# Nanobody variants against an Aquimarina DUF3601 domain-containing protein

Target, the DUF3601 domain-containing protein from Aquimarina: MRKITHEQQFNSLQLDTKYHNIWDRGIHLFSINDQNRDFYYSFFYVDLLFVQVIYNKLTGDIITIKSFTDKSKLMFFLKEDFS

Starting nanobody (VHH): QVQLQESGGGLVQPGGSLRLSCAASGFTFSDNVMYWVRQAPEKGLEWVSTITPRGRSVYYKDSVKGRFTVSRDNAKNTLYLQMNSLKPEDAAQYYCAKIKGDDNPLPFGRGDKIYRGQGTQVTVSS

Modelled complex:
């Protein structure tokens, strides 16, 4: 049986479970408002993972919740100008 | 001024049902993500359910999924929580909530601030 990572285990959760974990134990890091598109990006630290949430600003619908362990991926978003 | 007022709590037996209501005023209700949260004695605030501004998407804590139903009536500025098959672990003070600020981030962390009402008590006794 293949071994799955903590990251892969989180990513396989149902959306509602991911949402629950973020609300219950998440630390909000920063958010980016993409004024050129209808998306809002929120970043959290949850259970030793970085977690990105993308949602539609107009409807409030969550498009995706994904986790990653590589801190350098956050640096990409911190350097981008989404104004 | 944002005002939220919860009602509909009470004492029920295990397996019973309650319907909570939340009257909202002081903001454009139909533009806001709304939340149900709860707090048991000696515990922190716990997320229960989320509903999007138009009610197109709903999200639930795993332990209440299939038993609780969140809904909203934007014409009446009212949020609802239908709670079926109630268990002792559901006993808590229940609050409706919205996040402070102009944006409706989804989700937010424990450091973000919310508006909530006084709450309504749900007690489940055997």
């Amino acid at each position: 049986m293949r071994k799955i990572t903590h990251e892969q285990q989180f990513n396989s959760l149902q959306l509602d479970t991911k949402y629950h974990n973020i609300w219950d134990r998440g630390i909000h890091l920063f958010s980016i408002n993409d004024q050129n598109r209808d998306f809002y990006y929120s970043f959290f630290y949850v259970d030793l993972l970085f977690v990105q949430v993308i949602y539609n600003k107009l409807t409030g619908d969550i498009i995706t919740i994904k986790s990653f362990t590589d801190k350098s991926k956050l640096m990409f978003f911190l350097k981008e100008d989404f104004s | 001024q944002v005002q939220l007022q919860e009602s509909g709590g009470g004492l029920v037996q295990p397996g019973g049902s309650l319907r909570l209501s939340c009257a909202a005023s002081g903001f454009t209700f139909s533009d806001n993500v709304m939340y149900w949260v709860r707090q048991a004695p000696e515990k922190g605030l716990e997320w229960v359910s989320t509903i999007t501004p138009r009610g197109r998407s709903v999200y639930y804590k795993d332990s209440v999924k299939g038993r609780f139903t969140v809904s909203r009536d934007n014409a009446k500025n009212t949020l609802y929580l239908q709670m079926n098959s109630l268990k002792p672990e559901d006993a808590a003070q229940y609050y409706c909530a919205k996040i402070k600020g102009d944006d409706n981030p989804l989700p937010f962390g424990r450091g973000d601030k919310i508006y909530r009402g006084q709450g309504t008590q749900v007690t489940v006794s055997s």

The site on the target combines a helical stretch from L15 to D24, strand residues including H28, F44, V53 and Y55, and a loop from K57 to I62. Numbering is sequential along each chain, not by an antibody scheme. All structures and binding effects described here are computed, and none has been measured. Each mutant is built on and compared with the incumbent, the best design so far.

## 1. Y35→W, R110→H, D112→N

With Y35→W in CDR1 and R110→H and D112→N in CDR3, the nanobody is predicted to bind worse than the start. Neither design is placed reliably on the target, so contacts cannot explain the difference.

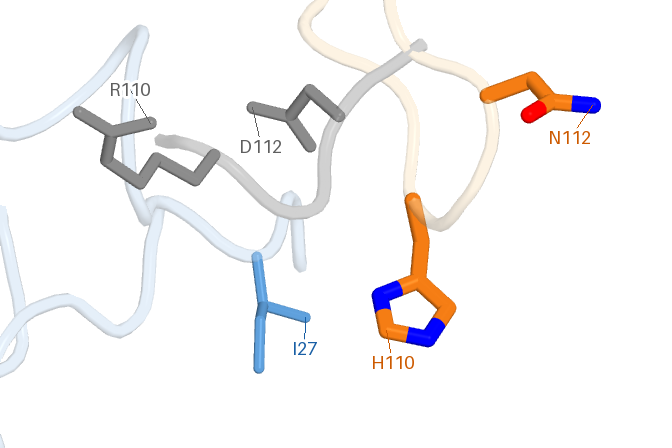
R110→H and D112→N near target I27, with the old binder laid onto the new pose, old side chains gray, new ones orange and the target blue. Each close-up shows one of several predicted models, with close polar atoms joined by dashes; only those that persist from model to model count as bonds in the text.

## 2. T52→I, Y59→T, P107→Y

Combining T52→I and Y59→T in CDR2 with P107→Y in CDR3 also weakens predicted binding. The pose remains uncertain, leaving the cause open, and the start stays the incumbent.

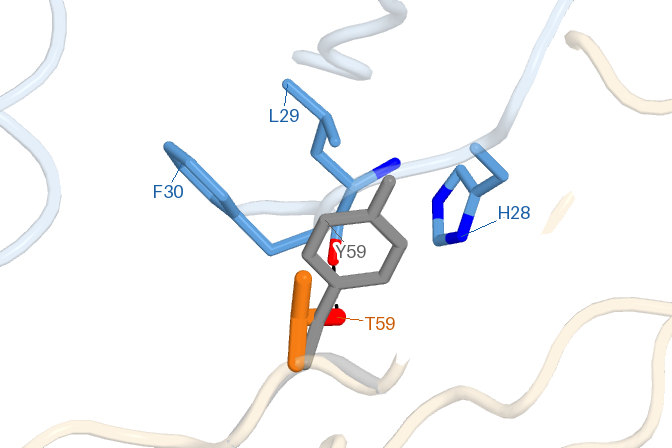
Y59→T near target H28, L29 and F30, with the old binder laid onto the new pose.

## 3. P107→M

P107→M leaves predicted binding about the same. Trading the rigid ring for a flexible side chain yields no dependable pose, and the swap is not kept.

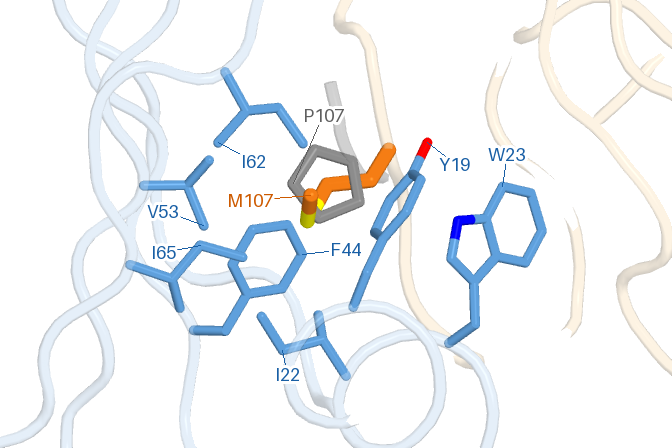
P107→M among target residues including Y19, I22, W23 and F44.

## 4. P53→M, F108→P

The mutant carrying P53→M in CDR2 and F108→P in CDR3 is predicted to bind far better and becomes the incumbent. A defined pose emerges: M53 rests against target T59, their backbones hydrogen-bonded, and P108 lies against target W23.

Removing proline may free the CDR2 backbone to pair with the target loop, while adding one may stiffen CDR3 against the tryptophan ring. The two contributions cannot be separated.

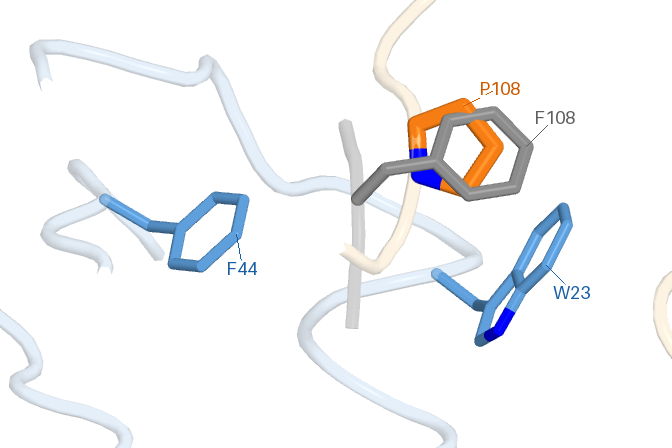
F108→P beside target W23 and F44.

## 5. D103→G, G109→T, R110→K

Predicted binding improves with the CDR3 swaps D103→G, G109→T and R110→K, and all are carried forward. Where D103 has no lasting contact, G103 forms a backbone hydrogen bond with target G60. T109 meets target H28, whereas glycine only grazes target G26. K110 gives up the arginine's faint contact with target D24.

Nearby, binder P105 gains contacts with target Y19 and I62, and binder L106 with target F44. CDR3 appears better seated, though no single swap can be credited.

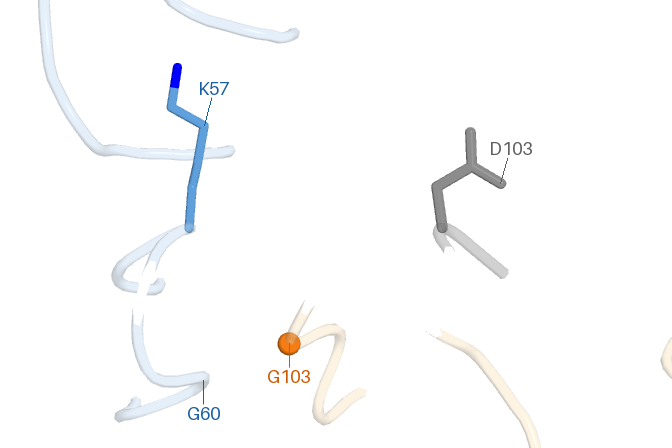
D103→G near target K57 and G60, with the old binder laid onto the new pose.

## 6. T50→F, Y59→W, P107→F

Together, T50→F, Y59→W and P107→F make predicted binding far worse. In the incumbent's CDR2, T50 hydrogen-bonds to target Y19, and Y59 lies across target L15, D16, Y19 and I62, bonding to the I62 backbone. P107 fits against target Y19, I22 and W23. The mutant has no reliable pose, plausibly because the larger rings overcrowd the surface around target Y19.

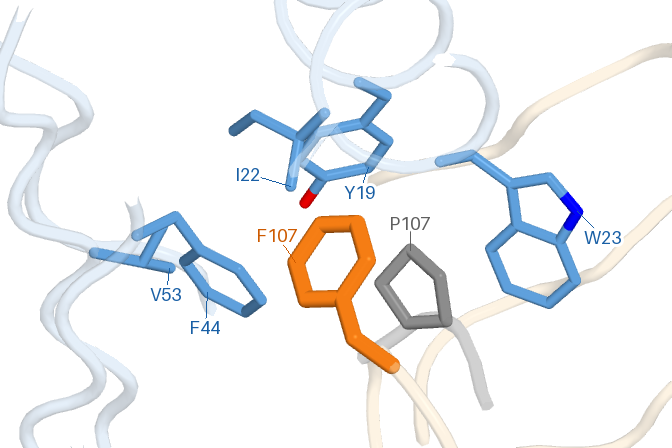
P107→F with target Y19, I22, W23, F44 and V53.

## 7. T50→V

The single swap T50→V is predicted to bind worse. Valine resembles threonine in size but lacks its hydroxyl, so the hydrogen bond to target Y19 disappears and only glancing contact with Y19 and W23 remains. Binder Y59, K61 and D62 also lose interactions. The hydroxyl probably helps position this face of the nanobody against the helix.

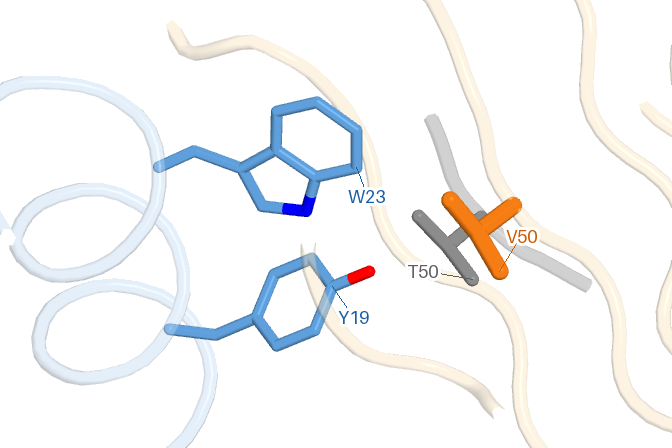
T50→V beside target Y19 and W23.

## 8. Y35→F

Y35→F makes little difference to predicted binding and is not adopted. Either ring sits against target W23, suggesting that this CDR1 hydroxyl is dispensable. Binder P107 loses contact with target Y19 at no evident cost.

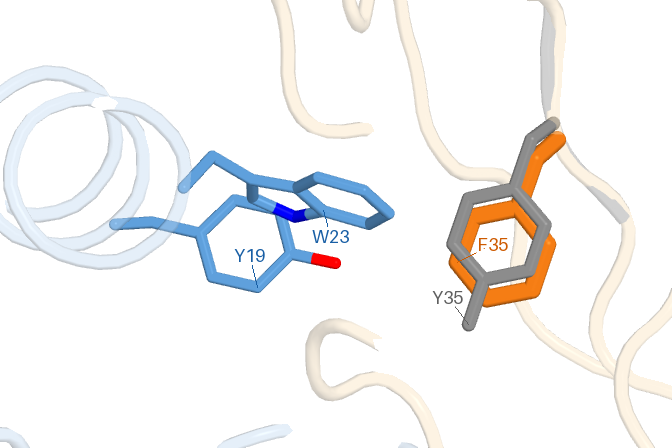
Y35→F beside target Y19 and W23.

## 9. G103→D

G103→D, which restores the starting residue, is predicted to bind better and gives the new incumbent. The backbone bond to target G60 is lost and aspartate finds no stable partner, so its own contacts do not explain the gain.

The benefit may come from a shift in CDR3. Binder L106 gains a backbone hydrogen bond to target Y55, P105 exchanges contacts with target Y19 and Y55 for H28, and framework V37 reaches target W23. The result also suggests that mutant 5 owes its advantage to T109, K110 or both.

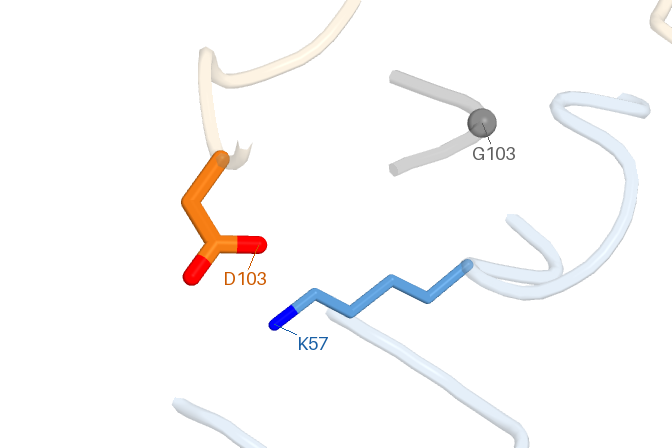
G103→D near target K57, with the old binder laid onto the new pose.

## 10. T52→Q

With T52→Q, the nanobody is predicted to bind far worse. Threonine fits against target G60 and D61 and hydrogen-bonds to D61. Glutamine bonds to the G60 backbone instead, and neighbouring binder M53 loses its hold on target L58 and T59, including the backbone pairing. The longer side chain seems to push CDR2 out of register with the loop.

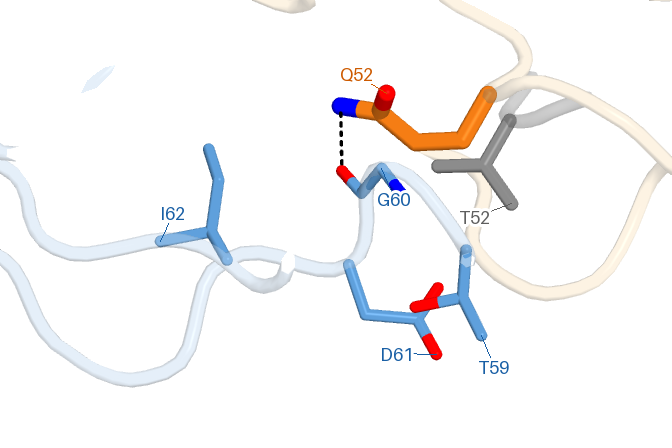
T52→Q with target T59, G60, D61 and I62.

## 11. D103→R, L106→F, K110→R

Predicted binding falls sharply with D103→R, L106→F and K110→R. R103 brushes target K57, bringing like charges together. F106 still touches target Y55 but lacks leucine's backbone bond to it and its contact with target G60. The incumbent's K110 now pairs backbones with target W23 and forms a salt bridge with D24, and R110 keeps neither. Any of these changes could contribute.

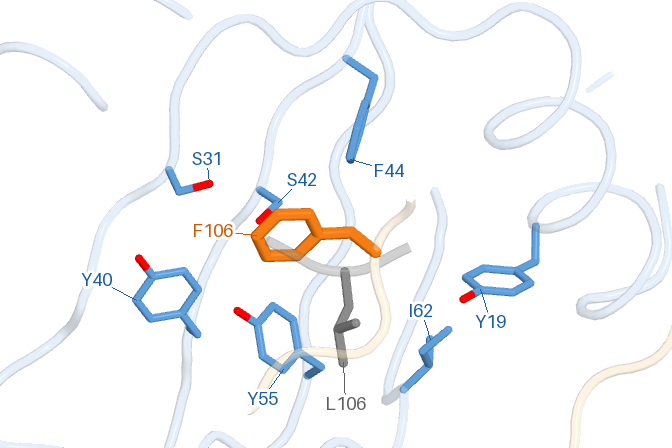
L106→F among target residues including Y40, S42, F44 and Y55.

## 12. L106→G, P107→G

The double swap L106→G and P107→G is predicted to bind far worse. In the incumbent, L106 covers target Y55 and G60, while P107 nestles among target Y19, I22, F44 and V53. The glycines merely skim this largely hydrophobic surface. Lost burial and a floppier CDR3 are both likely costs.

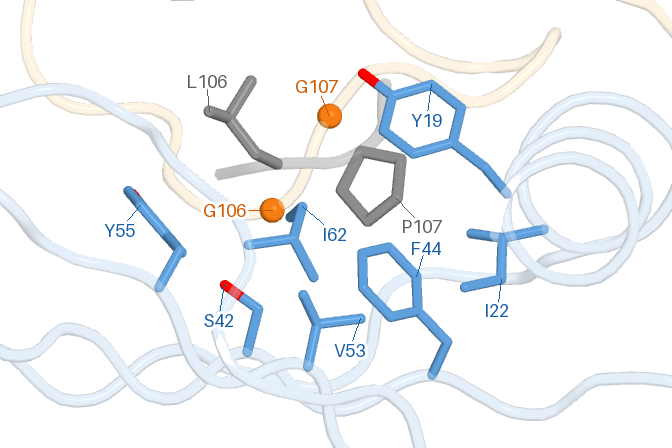
L106→G and P107→G near target Y19, I22, F44, V53 and Y55.

## 13. T52→H, P105→V, L106→V

A mutant with T52→H, P105→V and L106→V is expected to bind far worse. H52 hydrogen-bonds to target Y55 in place of D61, V105 loses target H28, and V106 retreats from target Y55 and G60 to a marginal contact with S42. As with glutamine at 52, binder M53 detaches from the target loop, again hinting that bulk there is disruptive. New loop contacts from binder R56 and S57 do not compensate.

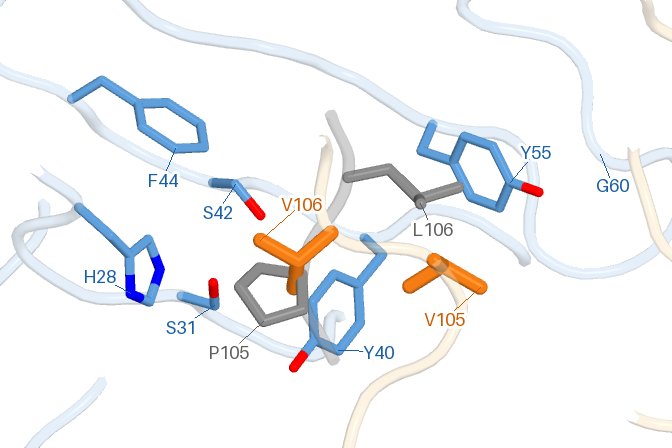
L106→V and P105→V near target H28, S42, F44, Y55 and G60.

## 14. Y59→D, L106→D, T109→R

Y59→D, L106→D and T109→R give far worse predicted binding, and the pose becomes uncertain. Each puts a charge where the incumbent packs an uncharged side chain: Y59 between the target's helix and I62, L106 on target Y55, and T109 against target I22, G26 and F44. Burying charges on these surfaces is probably costly, and D59 may also repel target D16.

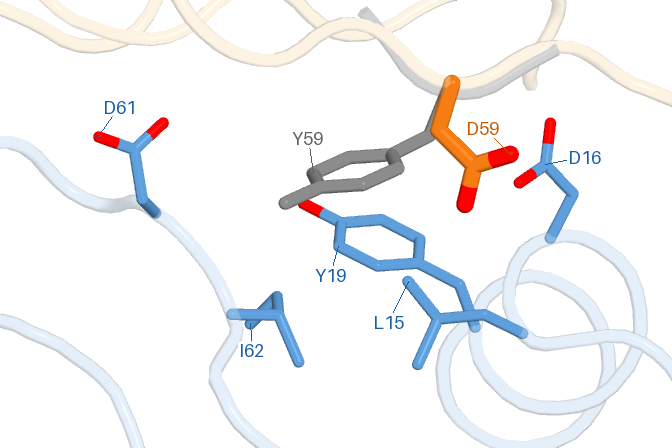
Y59→D near target L15, D16, Y19, D61 and I62, with the mutant laid onto the earlier design's pose.

## 15. N104→S

Predicted binding is essentially unchanged by N104→S, and the incumbent stands. Both side chains only graze target Y55, consistent with a peripheral CDR3 position.

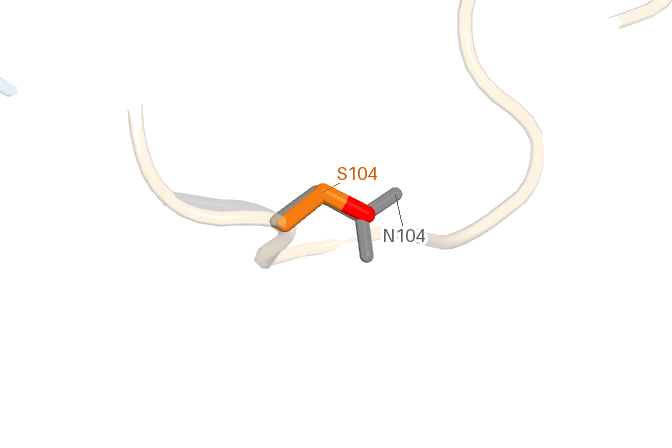
N104→S, with no target residue close enough to be drawn.

## 16. D103→E

D103→E is predicted to bind about as well as the incumbent and is not kept. Glutamate preserves the charge, and its extra length adds only a faint contact with target Y40.

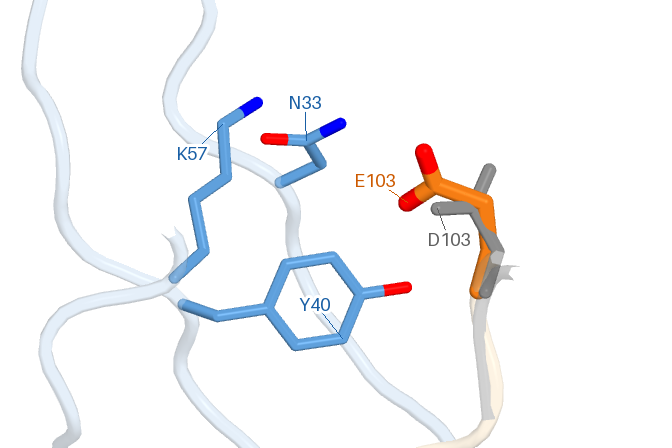
D103→E with target N33, Y40 and K57.

## 17. P105→H, P107→Y

Pairing P105→H with P107→Y worsens predicted binding. H105 retains the contact with target H28. Y107 stays on target Y19 but leaves I22, F44 and V53 for Y55, G60 and I62, hydrogen-bonding to the G60 backbone. Despite gains elsewhere, binder T50 loses target Y19 and binder M53 loses target L58. The larger ring may displace interactions worth more than those it adds.

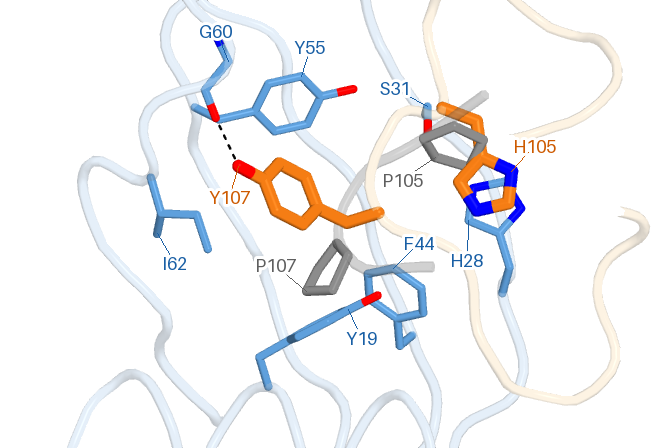
P107→Y and P105→H near target Y19, H28, Y55, G60 and I62.

## 18. T52→V, K110→R

The mutant with T52→V and K110→R is predicted to bind worse. V52 still touches target G60 and D61 but lacks the hydrogen bond to D61, and neighbouring CDR2 contacts rearrange. Here R110 preserves the backbone bond to target W23 and the salt bridge with D24. The missing hydroxyl is thus the likelier cause, although neither swap is tested alone.

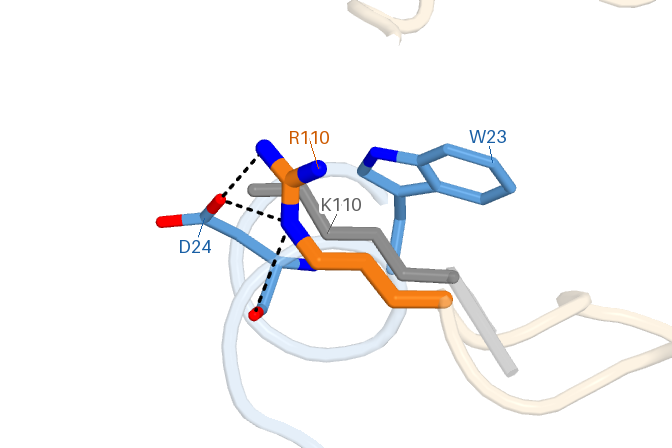
K110→R beside target W23 and D24.

## 19. T50→L

T50→L is predicted to bind far worse. Leucine touches target Y19 without threonine's hydrogen bond, while binder R56 parts from target D61, K61 parts from target H20, and Y59 loses its bond to target I62. The penalty exceeds that of valine, suggesting that extra bulk compounds the loss of the hydroxyl.

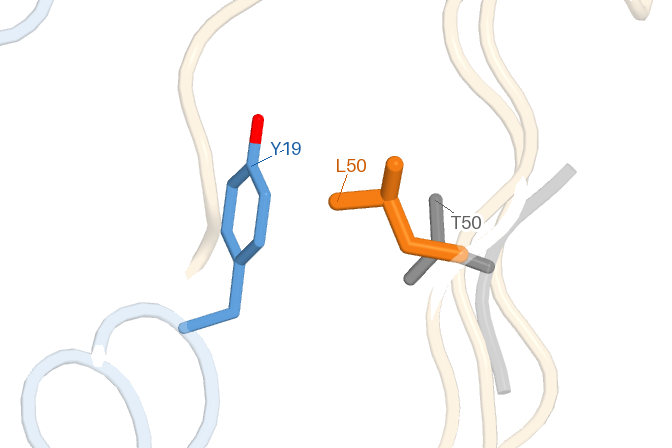
T50→L beside target Y19.

## The best design and what the target favors

Mutant 9 ranks highest and is predicted to bind far better than the start, with a confidently modelled interface. It carries P53→M, F108→P, G109→T and R110→K.

Final sequence: QVQLQESGGGLVQPGGSLRLSCAASGFTFSDNVMYWVRQAPEKGLEWVSTITMRGRSVYYKDSVKGRFTVSRDNAKNTLYLQMNSLKPEDAAQYYCAKIKGDDNPLPPTKGDKIYRGQGTQVTVSS

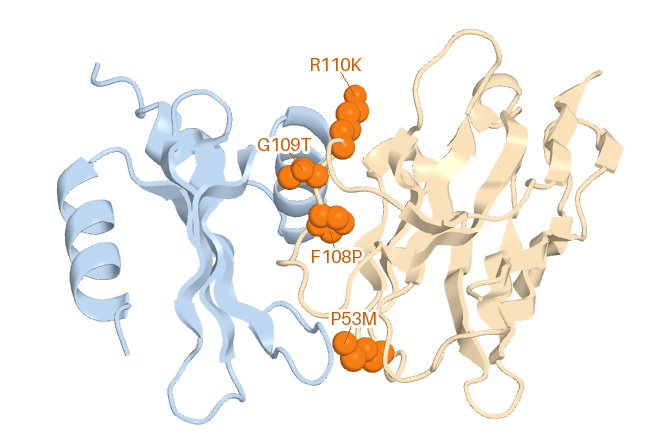
The final complex, with the target pale blue, the binder pale orange and side chains that differ from the start as orange spheres.

In CDR2, the predictions favor small hydroxyl-bearing threonines at 50 and 52, hydrogen-bonded to target Y19 and D61 respectively. They also favor M53 with its backbone paired to target T59, and Y59 bridging helix and loop. The framework supports these along the helix, where W47 covers target Y19, H20 and W23, and K65 forms a salt bridge with target D16.

In CDR3, the favored arrangement is a compact, uncharged run of L106, P107, P108 and T109 over the target's aromatic and aliphatic surface, followed by a positive K110 beside target D24. Binder positions 35, 103 and 104 tolerate conservative swaps, although aspartate outranks glycine at 103.

The predictions argue against added bulk or a missing hydroxyl at 50 and 52. On the less direct evidence of combined swaps, they also disfavor glycines or large aromatics at 106 and 107, and charges at 59, 106 and 109.